# Recognition of a Putative Nucleotidyltransferase by a Nanobody

Target, a putative nucleotidyltransferase from *Thermus thermophilus* (possibly one domain of it): MATSLDRDKEAVLRALRPYLEGTGTRLFLFGSFARGEGRQASDLDLALLSPVPLKDLMPLLREALEEAPVVRRVDLVDLAEAEPAFRERVLSEGVLWAEF

Starting binder, a 116-residue nanobody: EVQLQASGGGLVQAGGSLRLSCAASRSIADMIRLGWYRQAPGKQRELVASIFGGRIILYPDSVKGRFAISRDNAENTVYLQMNSLKPEDTAVYYCNTVDRGKERFWGQGTQVTVSS

Co-folded model of the target and the binder:
Amino acid sequence: MATSLDRDKEAVLRALRPYLEGTGTRLFLFGSFARGEGRQASDLDLALLSPVPLKDLMPLLREALEEAPVVRRVDLVDLAEAEPAFRERVLSEGVLWAEF
Amino acid sequence: EVQLQASGGGLVQAGGSLRLSCAASRSIADMIRLGWYRQAPGKQRELVASIFGGRIILYPDSVKGRFAISRDNAENTVYLQMNSLKPEDTAVYYCNTVDRGKERFWGQGTQVTVSS
């Protein structure tokens, strides 16, 4: 009885792992689902924190998610490039989905 | 199936250089990721260099500026040039590819030992 969110999580991980495995990158869920306020139609808000620079890789990662079997609209944020206050909020309130 | 054969390891003094080669049994031109990893005794395997999509190159800070990954599609070979080697670089080095089907293939390792 996996939820649709659980299915989306597995699809996201399958899409990103070929690119991120071994990089030490952490993937967080944030936004409405992380606050327990998510609905069927809610966007899937995801953030990456990586010890290696992801800036140039981010377009490939977003493309991989576009091709993945995830029905929700997915936002992907690189925390290394985000405002410090936003980064702190995601790290304090977000749900860790994976370490690559 | 892709078979990968890494070579070029050895013993070198600190400050020295080595060039590793990884020969693939088929074309590497279409691979979505080419990379080198290393594993020291008692440590987890870690990434040292990757090429993504044929043009994006990524290094962790521990090797940036000292190591350079490259490829020769005509020879189906991936290289790792290692300069300014330190004892901390001592490890077994592995090459790795991910094809368009997202299947990952690993080579046998080659030992690099850096003496002080």
């Amino acid at each position: 009885m996996a939820t649709s969110l659980d299915r989306d999580k597995e699809a996201v991980l399958r899409a990103l792992r070929p690119y991120l495995e071994g990089t030490g990158t952490r993937l967080f869920l944030f936004g409405s689902f992380a606050r327990g306020e998510g609905r069927q139609a809610s966007d899937l808000d995801l953030a990456l924190l990586s010890p290696v620079p992801l800036k140039d890789l981010m377009p490939l990662l977003r493309e991989a998610l576009e091709e993945a079997p995830v029905v929700r609209r997915v936002d992907l944020v690189d925390l290394a490039e985000a405002e410090p206050a936003f980064r702190e909020r995601v790290l304090s309130e977000g749900v860790l989905w994976a370490e690559f | 199936e892709v078979q990968l054969q890494a070579s070029g390891g050895g013993l070198v003094q600190a400050g020295g250089s080595l060039r590793l080669s990884c020969a693939a049994s088929r074309s590497i031109a279409d691979m979505i990721r080419l990379g080198w990893y290393r594993q020291a005794p008692g440590k987890q395997r870690e990434l040292v260099a990757s090429i993504f999509g044929g043009r994006i190159i990524l290094y962790p800070d521990s090797v940036k500026g000292r190591f350079a990954i490259s490829r020769d599609n005509a020879e189906n070979t991936v290289y790792l040039q290692m300069n300014s080697l330190k004892p901390e670089d001592t490890a077994v080095y592995y090459c790795n590819t991910v094809d368009r089907g997202k299947e990952r293939f690993w080579g046998q390792g080659t030992q690099v030992t850096v003496s002080s």

Residues are numbered sequentially along each chain, not by an antibody scheme. The site on the target combines two helical stretches with nearby loops. One helix offers Arg14, Ala15, Arg17, Pro18 and Tyr19, and the other Asp56, Leu57, Leu60 and Glu63. The loops add Glu21, Gly22, Thr23, Val52, Pro53 and Leu54. The surface is therefore mixed: greasy patches beside both acidic and basic groups. The binder can reach it through its three variable loops (CDR1, CDR2 and CDR3) and adjoining framework.

All structures and binding outcomes here are computed estimates based on predicted interfaces; none has been measured. Each variant is compared with the incumbent, the best design so far, which at first is the starting binder.

## 1. F52N

F52N — predicted call: better. Position 52 lies in CDR2. With Phe52, the model finds no dependable placement for the binder; with Asn52, it finds one in which this residue packs against the target's Tyr19 and Leu57. Asparagine is smaller and more polar than phenylalanine, but with no reliable earlier interface to compare, the reason for the gain stays open. Asn52 is carried forward.

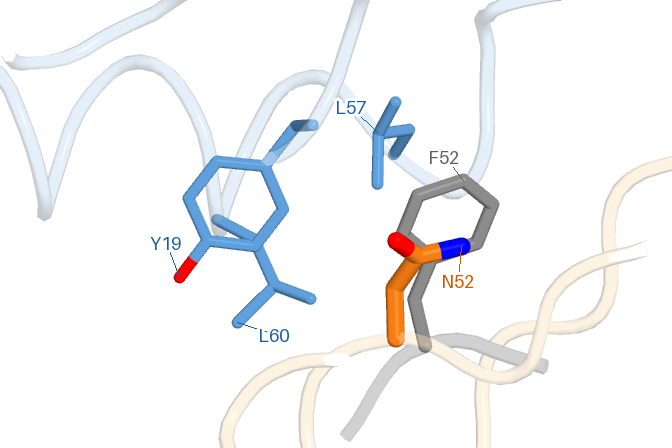
Close-up of F52N, with the old side chain in gray, the new one in orange and the target's Tyr19, Leu57 and Leu60 in blue. Dashes in these pictures mark polar contacts in a single prediction; a bond that most other predictions lack is treated as absent in the text.

## 2. I56P

I56P likely disfavors complex formation, and by a large predicted margin. In the incumbent, Ile56 of CDR2 packs against the target's Asp56, Leu57 and Leu60. With Pro56, the modelled complex loses its reliable placement. Proline is rigid and restricts the backbone, which may disturb the loop as well as remove a greasy contact. The incumbent keeps Ile56.

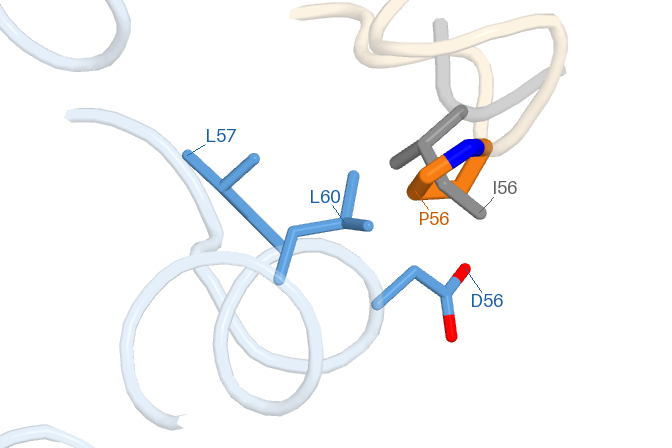
Close-up of I56P beside the target's Asp56, Leu57 and Leu60.

## 3. R33Q, N52F, G53R and L58I

The combination of R33Q in CDR1 with N52F, G53R and L58I in CDR2 is likely, relative to the incumbent, beneficial for binding the target, with a large predicted gain. Arg33 hydrogen-bonds to the backbone of the target's Pro18 and packs on Pro18 and Tyr19; Gln33 only grazes Pro18. Phe52 returns to the Tyr19 and Leu57 contacts that Asn52 makes. Gly53 has little contact with Leu60, whereas Arg53 packs on it and forms a salt bridge with Glu63. Position 58 packs on Val52 before and after.

Elsewhere, the binder's Ile32 gains Tyr19, Pro60 gains Val52, and Arg104 gains a hydrogen bond to the backbone of Pro18 while moving clear of the like-charged Arg17. In exchange, Ile56 gives up Leu57 and Val98 gives up Pro18. The new pairing of opposite charges plausibly helps, but the four mutations arrive together and their shares cannot be separated. All four are carried forward.

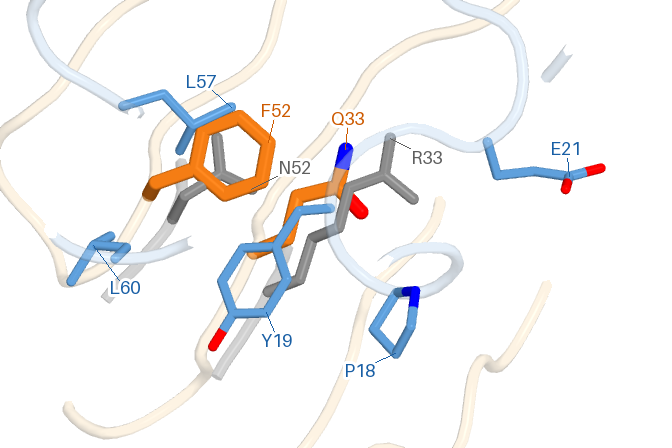
Close-up of N52F and R33Q with the target's Pro18, Tyr19, Glu21, Leu57 and Leu60.

## 4. I32P, Q33N, R53G and I56T

The variant carrying I32P and Q33N in CDR1 and R53G and I56T in CDR2 should bind the target far less tightly than the incumbent, according to the prediction. Before the change, Ile32 packs on Tyr19, Gln33 lightly touches Pro18, Arg53 packs on Leu60 and pairs with Glu63, and Ile56 packs on Asp56 and Leu60. Afterwards the model gives no trustworthy interface. Losing greasy surface and a charge pair together probably contributes, though no single mutation can be blamed. The incumbent stands.

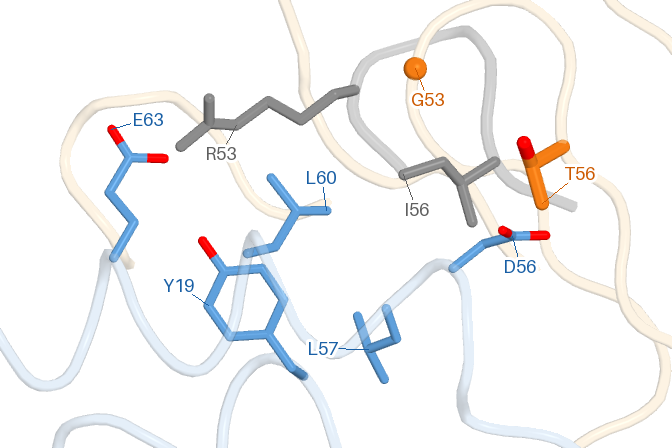
Close-up of I56T and R53G with the target's Tyr19, Asp56, Leu57, Leu60 and Glu63.

## 5. I32A

I32A — predicted call: worse. Ile32, in CDR1, packs on the target's Tyr19, while Ala32 keeps no lasting contact with the target. The likely reason is size: alanine has too little nonpolar side chain to cover the tyrosine. Ile32 stays in the incumbent.

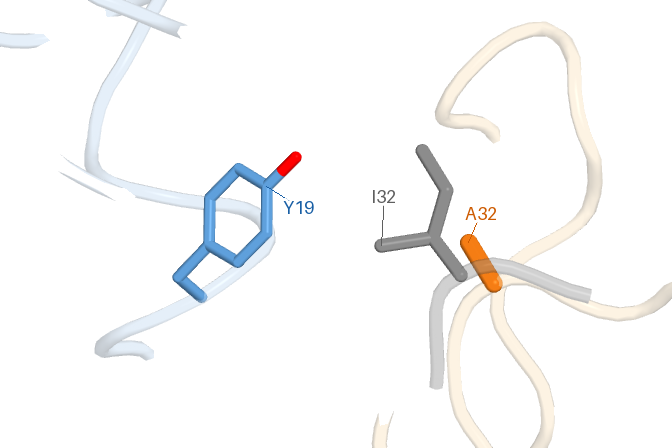
Close-up of I32A beside the target's Tyr19.

## 6. I32L, F52N, R53A and V98L

Together, I32L in CDR1, F52N and R53A in CDR2 and V98L in CDR3 likely disfavor complex formation, as the model sees it. Leu32 makes only slight contact with Tyr19, where Ile32 packs. Asn52 keeps Leu57 but gives up Tyr19, and Ala53 keeps Leu60 but loses the salt bridge with Glu63. Leu98 does pack on Pro18, which Val98 merely brushes, while the binder's Pro60 lets go of Val52. The added contact at 98 apparently does not offset the combined losses, whose individual weights remain unknown. None of the four is kept.

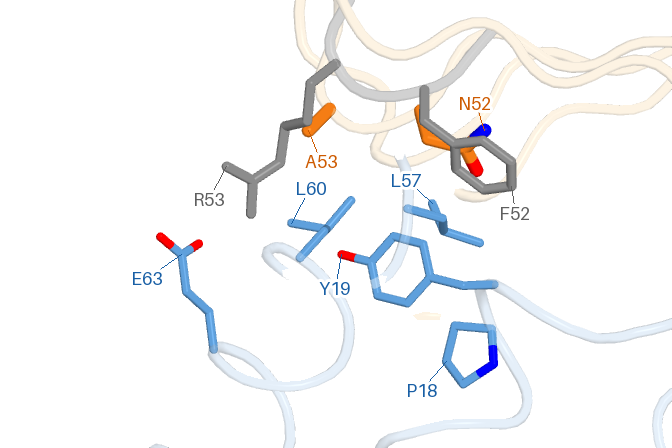
Close-up of F52N and R53A with the target's Pro18, Tyr19, Leu57, Leu60 and Glu63.

## 7. F52E, I58L, Y59D and R104S

The set F52E, I58L and Y59D in CDR2 with R104S in CDR3 is likely, relative to the incumbent, strongly detrimental to binding the target. The incumbent's Phe52 packs on Tyr19 and Leu57, Ile58 packs on Val52, and Tyr59 lightly touches Val52 and Pro53. Arg104 hydrogen-bonds to the backbone of Arg17 and Pro18 and packs on Glu21. None of these contacts can be placed reliably in the variant. Serine is too short to replace arginine's reach, a plausible part of the predicted loss, but the set does not isolate it. The incumbent is unchanged.

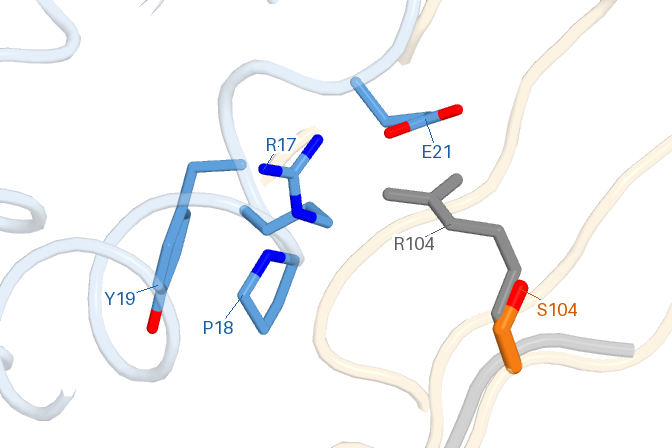
Close-up of R104S, laid onto the earlier design's pose, with the target's Arg17, Pro18, Tyr19 and Glu21.

## 8. Y59E

The Y59E variant should bind the target more tightly than the incumbent, by prediction. Tyr59, in CDR2, makes marginal contact with the target's Val52 and Pro53; Glu59 touches only Pro53, and just as lightly. Meanwhile the framework residue Leu47 gains packing on Val52. That neighboring gain may help, but the direct contacts of residue 59 do not explain the improvement. Glu59 is carried forward.

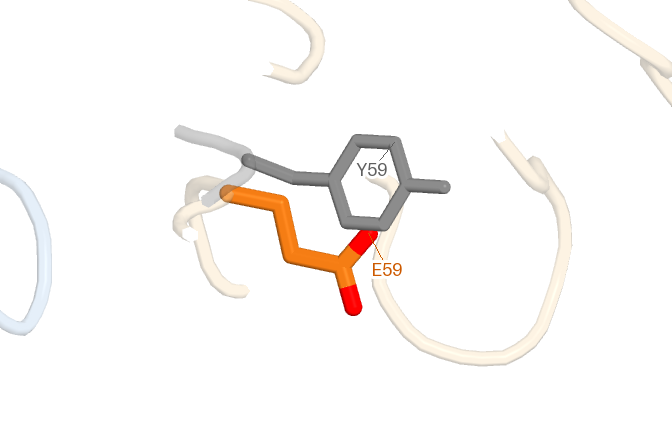
Close-up of Y59E, where no target residue is close enough to be drawn.

## 9. R53N, I56L, I58V and R104S

R53N, I56L and I58V in CDR2, with R104S in CDR3 — predicted call: far worse. Arg53 hydrogen-bonds to the target's Tyr19, packs on Leu60 and pairs with Glu63. Ile56 packs on Asp56 and Leu60, and Ile58 on Leu57. Arg104 hydrogen-bonds to the backbone of Pro18 and packs on Glu21. The variant has no dependable modelled interface. Removing two positive charges from a site with acidic residues may matter, but the joint change leaves each contribution uncertain. The incumbent remains.

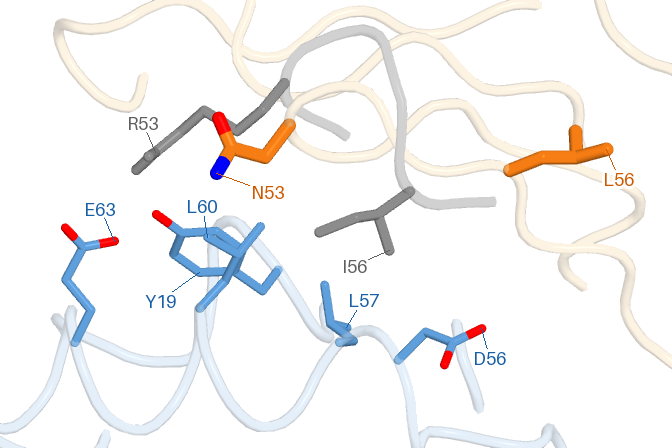
Close-up of R53N and I56L, laid onto the earlier design's pose, with the target's Tyr19, Asp56, Leu57, Leu60 and Glu63.

## 10. F52K

F52K likely disfavors complex formation, with a large predicted loss. Phe52 packs on the target's Tyr19 and Leu57; once Lys52 replaces it, the model can no longer place the binder with confidence. A charged chain is probably a poor substitute for an aromatic ring against these largely nonpolar partners. Phe52 stays.

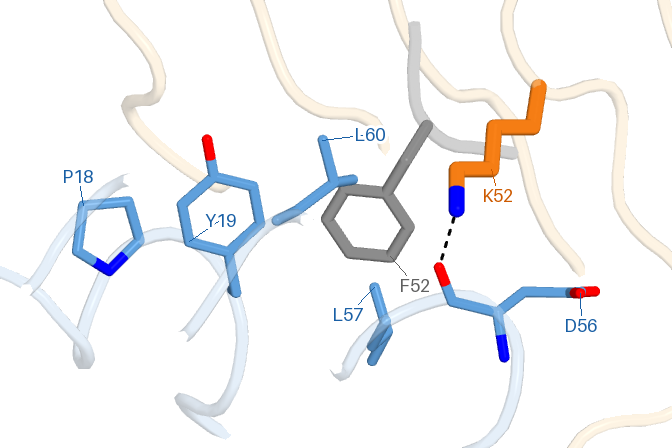
Close-up of F52K with the target's Pro18, Tyr19, Asp56, Leu57 and Leu60.

## 11. V98Y

V98Y is likely, relative to the incumbent, highly detrimental to binding the target. In CDR3, Val98 scarcely meets Pro18, and Tyr98 packs on it more fully. Yet three other binder contacts vanish: Tyr37 with Gly22, Leu47 with Val52, and Lys102 with Pro18. The bulkier side chain may gain its own contact at its neighbors' expense. Val98 is retained.

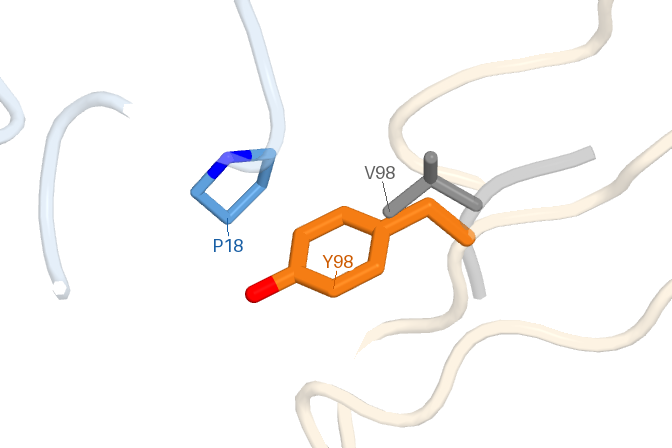
Close-up of V98Y beside the target's Pro18.

## 12. R53K

The R53K variant should bind the target about as well as the incumbent, the model suggests. Arg53 hydrogen-bonds to Tyr19, packs on Leu60 and forms a salt bridge with Glu63. Lys53 retains only the Leu60 packing. Both side chains are long and positively charged, which may explain why the predicted cost is negligible despite the lost contacts. With no gain, the incumbent keeps Arg53.

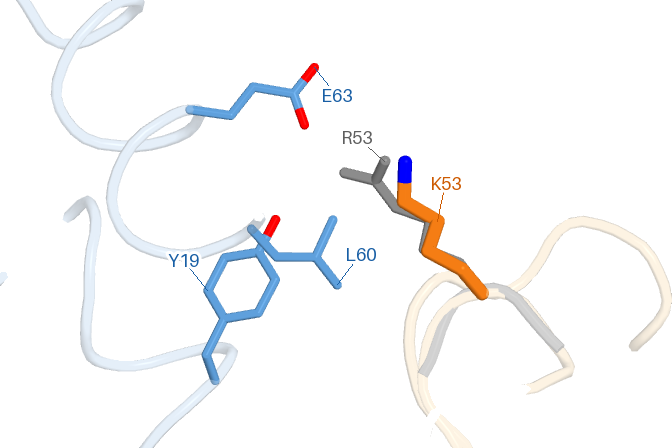
Close-up of R53K with the target's Tyr19, Leu60 and Glu63.

## 13. R55D

R55D — predicted call: far better. Position 55 is in CDR2, and neither Arg55 nor Asp55 holds a lasting contact with the target. The differences appear nearby: Ile32 adds packing on Pro18 and Phe52 adds Leu60, while Arg53 gives up its packing on Leu60. The mutation reverses a charge, but the contacts do not show why that should help so much. Asp55 is carried forward.

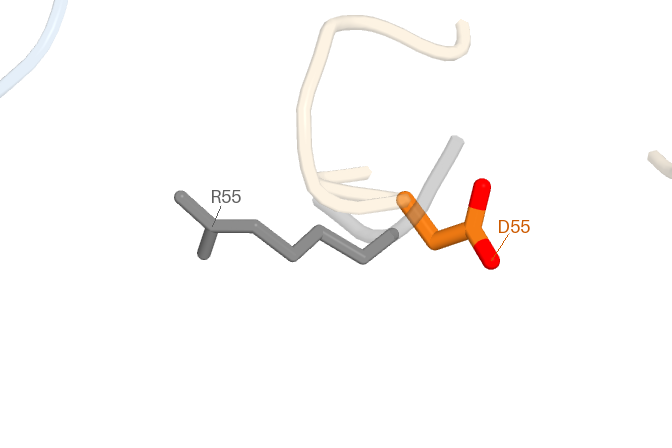
Close-up of R55D, where no target residue is close enough to be drawn.

## 14. I32W

I32W likely disfavors complex formation in the computed comparison. Ile32 packs on both Pro18 and Tyr19; Trp32 keeps Tyr19 but loses Pro18. Tryptophan's extra bulk probably fits this spot less well, even though it is nonpolar and aromatic. Ile32 stays.

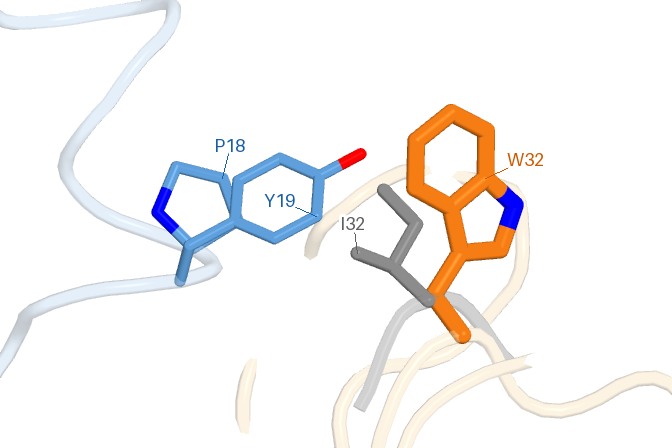
Close-up of I32W with the target's Pro18 and Tyr19.

## 15. F52W, I58R, E59L and R104Y

F52W, I58R and E59L in CDR2, joined by R104Y in CDR3, are likely, relative to the incumbent, severely detrimental to binding the target. Phe52 packs on Tyr19, Leu57 and Leu60, and Ile58 on Val52 and Leu57. Glu59 sits at the edge of Val52 and Pro53, while Arg104 hydrogen-bonds to the backbone of Arg17 and Pro18 and packs on Glu21. The variant yields no reliable modelled interface. A charged arginine in place of Ile58 is a plausible contributor, but the mutations are not tested apart here. The incumbent is kept.

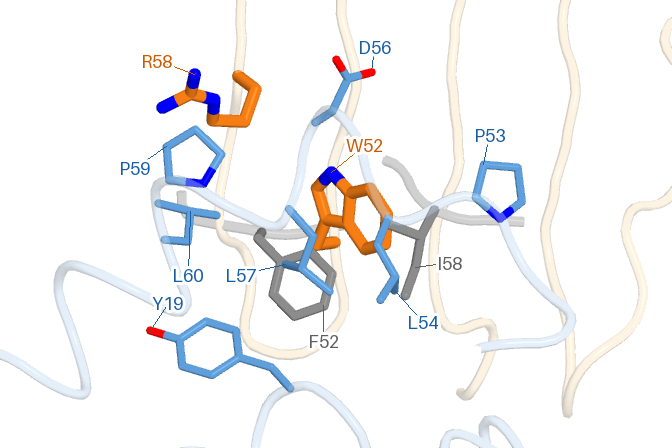
Close-up of F52W and I58R with the target's Tyr19, Pro53, Leu54, Asp56, Leu57, Pro59 and Leu60.

## 16. I58T

The I58T variant should bind the target less tightly than the incumbent, by prediction. Ile58, in CDR2, packs on Val52 and Leu57. Thr58 keeps Val52 but loses Leu57, and the framework residue Tyr37 also loses its packing on Gly22. Threonine's smaller, more polar side chain probably covers the greasy surface less well. Ile58 remains.

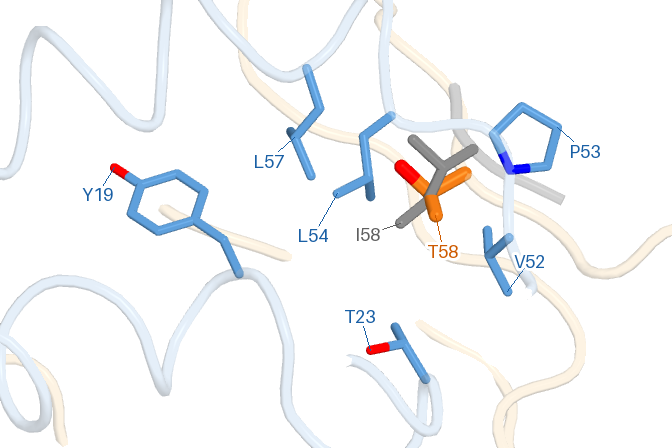
Close-up of I58T with the target's Tyr19, Thr23, Val52, Pro53, Leu54 and Leu57.

## The final design

The overall best is the R55D variant, predicted to bind far better than the starting binder. It differs from that binder by R33Q, G53R, R55D, L58I and Y59E; position 52 is phenylalanine again.

Final binder: EVQLQASGGGLVQAGGSLRLSCAASRSIADMIQLGWYRQAPGKQRELVASIFRGDIIIEPDSVKGRFAISRDNAENTVYLQMNSLKPEDTAVYYCNTVDRGKERFWGQGTQVTVSS

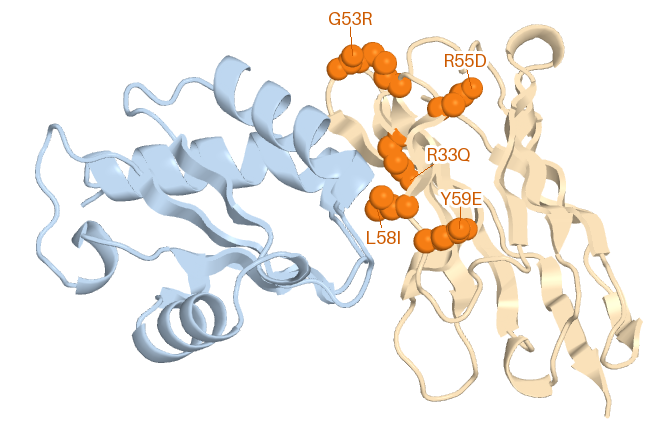
The whole final complex, with the target in pale blue, the binder in pale orange and the side chains that differ from the start as orange spheres.

## What this target wants from a binder

The predictions favor a nonpolar core in CDR2, flanked by well-placed charge. Phe52 covers the target's Tyr19, Leu57 and Leu60. Lysine there is predicted to be far worse, while asparagine helps only in the starting context, so the preference for phenylalanine depends on the surrounding design. Ile56 and Ile58 extend the greasy contact. Proline at 56 and threonine at 58 are each unfavorable alone; the other replacements there appear only in combinations.

In CDR1, isoleucine suits position 32: alanine appears too small and tryptophan too large. Gln33 belongs to a successful combination, but its own value is unresolved. In CDR3, Val98 is preferred over tyrosine, a warning that more contact at one residue can cost contacts elsewhere.

Position 53 favors a long, positive side chain near Glu63, with arginine and lysine predicted to be equivalent. Arg104 reaches the backbone of Arg17 and Pro18 and packs on Glu21; every combination that replaces it fares far worse, although no variant tests it alone. Asp55 and Glu59 are favored without strong direct contacts to explain them. The framework's Tyr37 and Leu47, and Lys102 in CDR3, also support the final modelled interface, but they are never varied, so their preferences remain unknown.

For this target, then, the predictions favor keeping medium-sized and aromatic nonpolar groups over the greasy patches, and positive charge near Glu63. They advise against a lysine at position 52, a proline at position 56 and excess bulk at positions 32 and 98.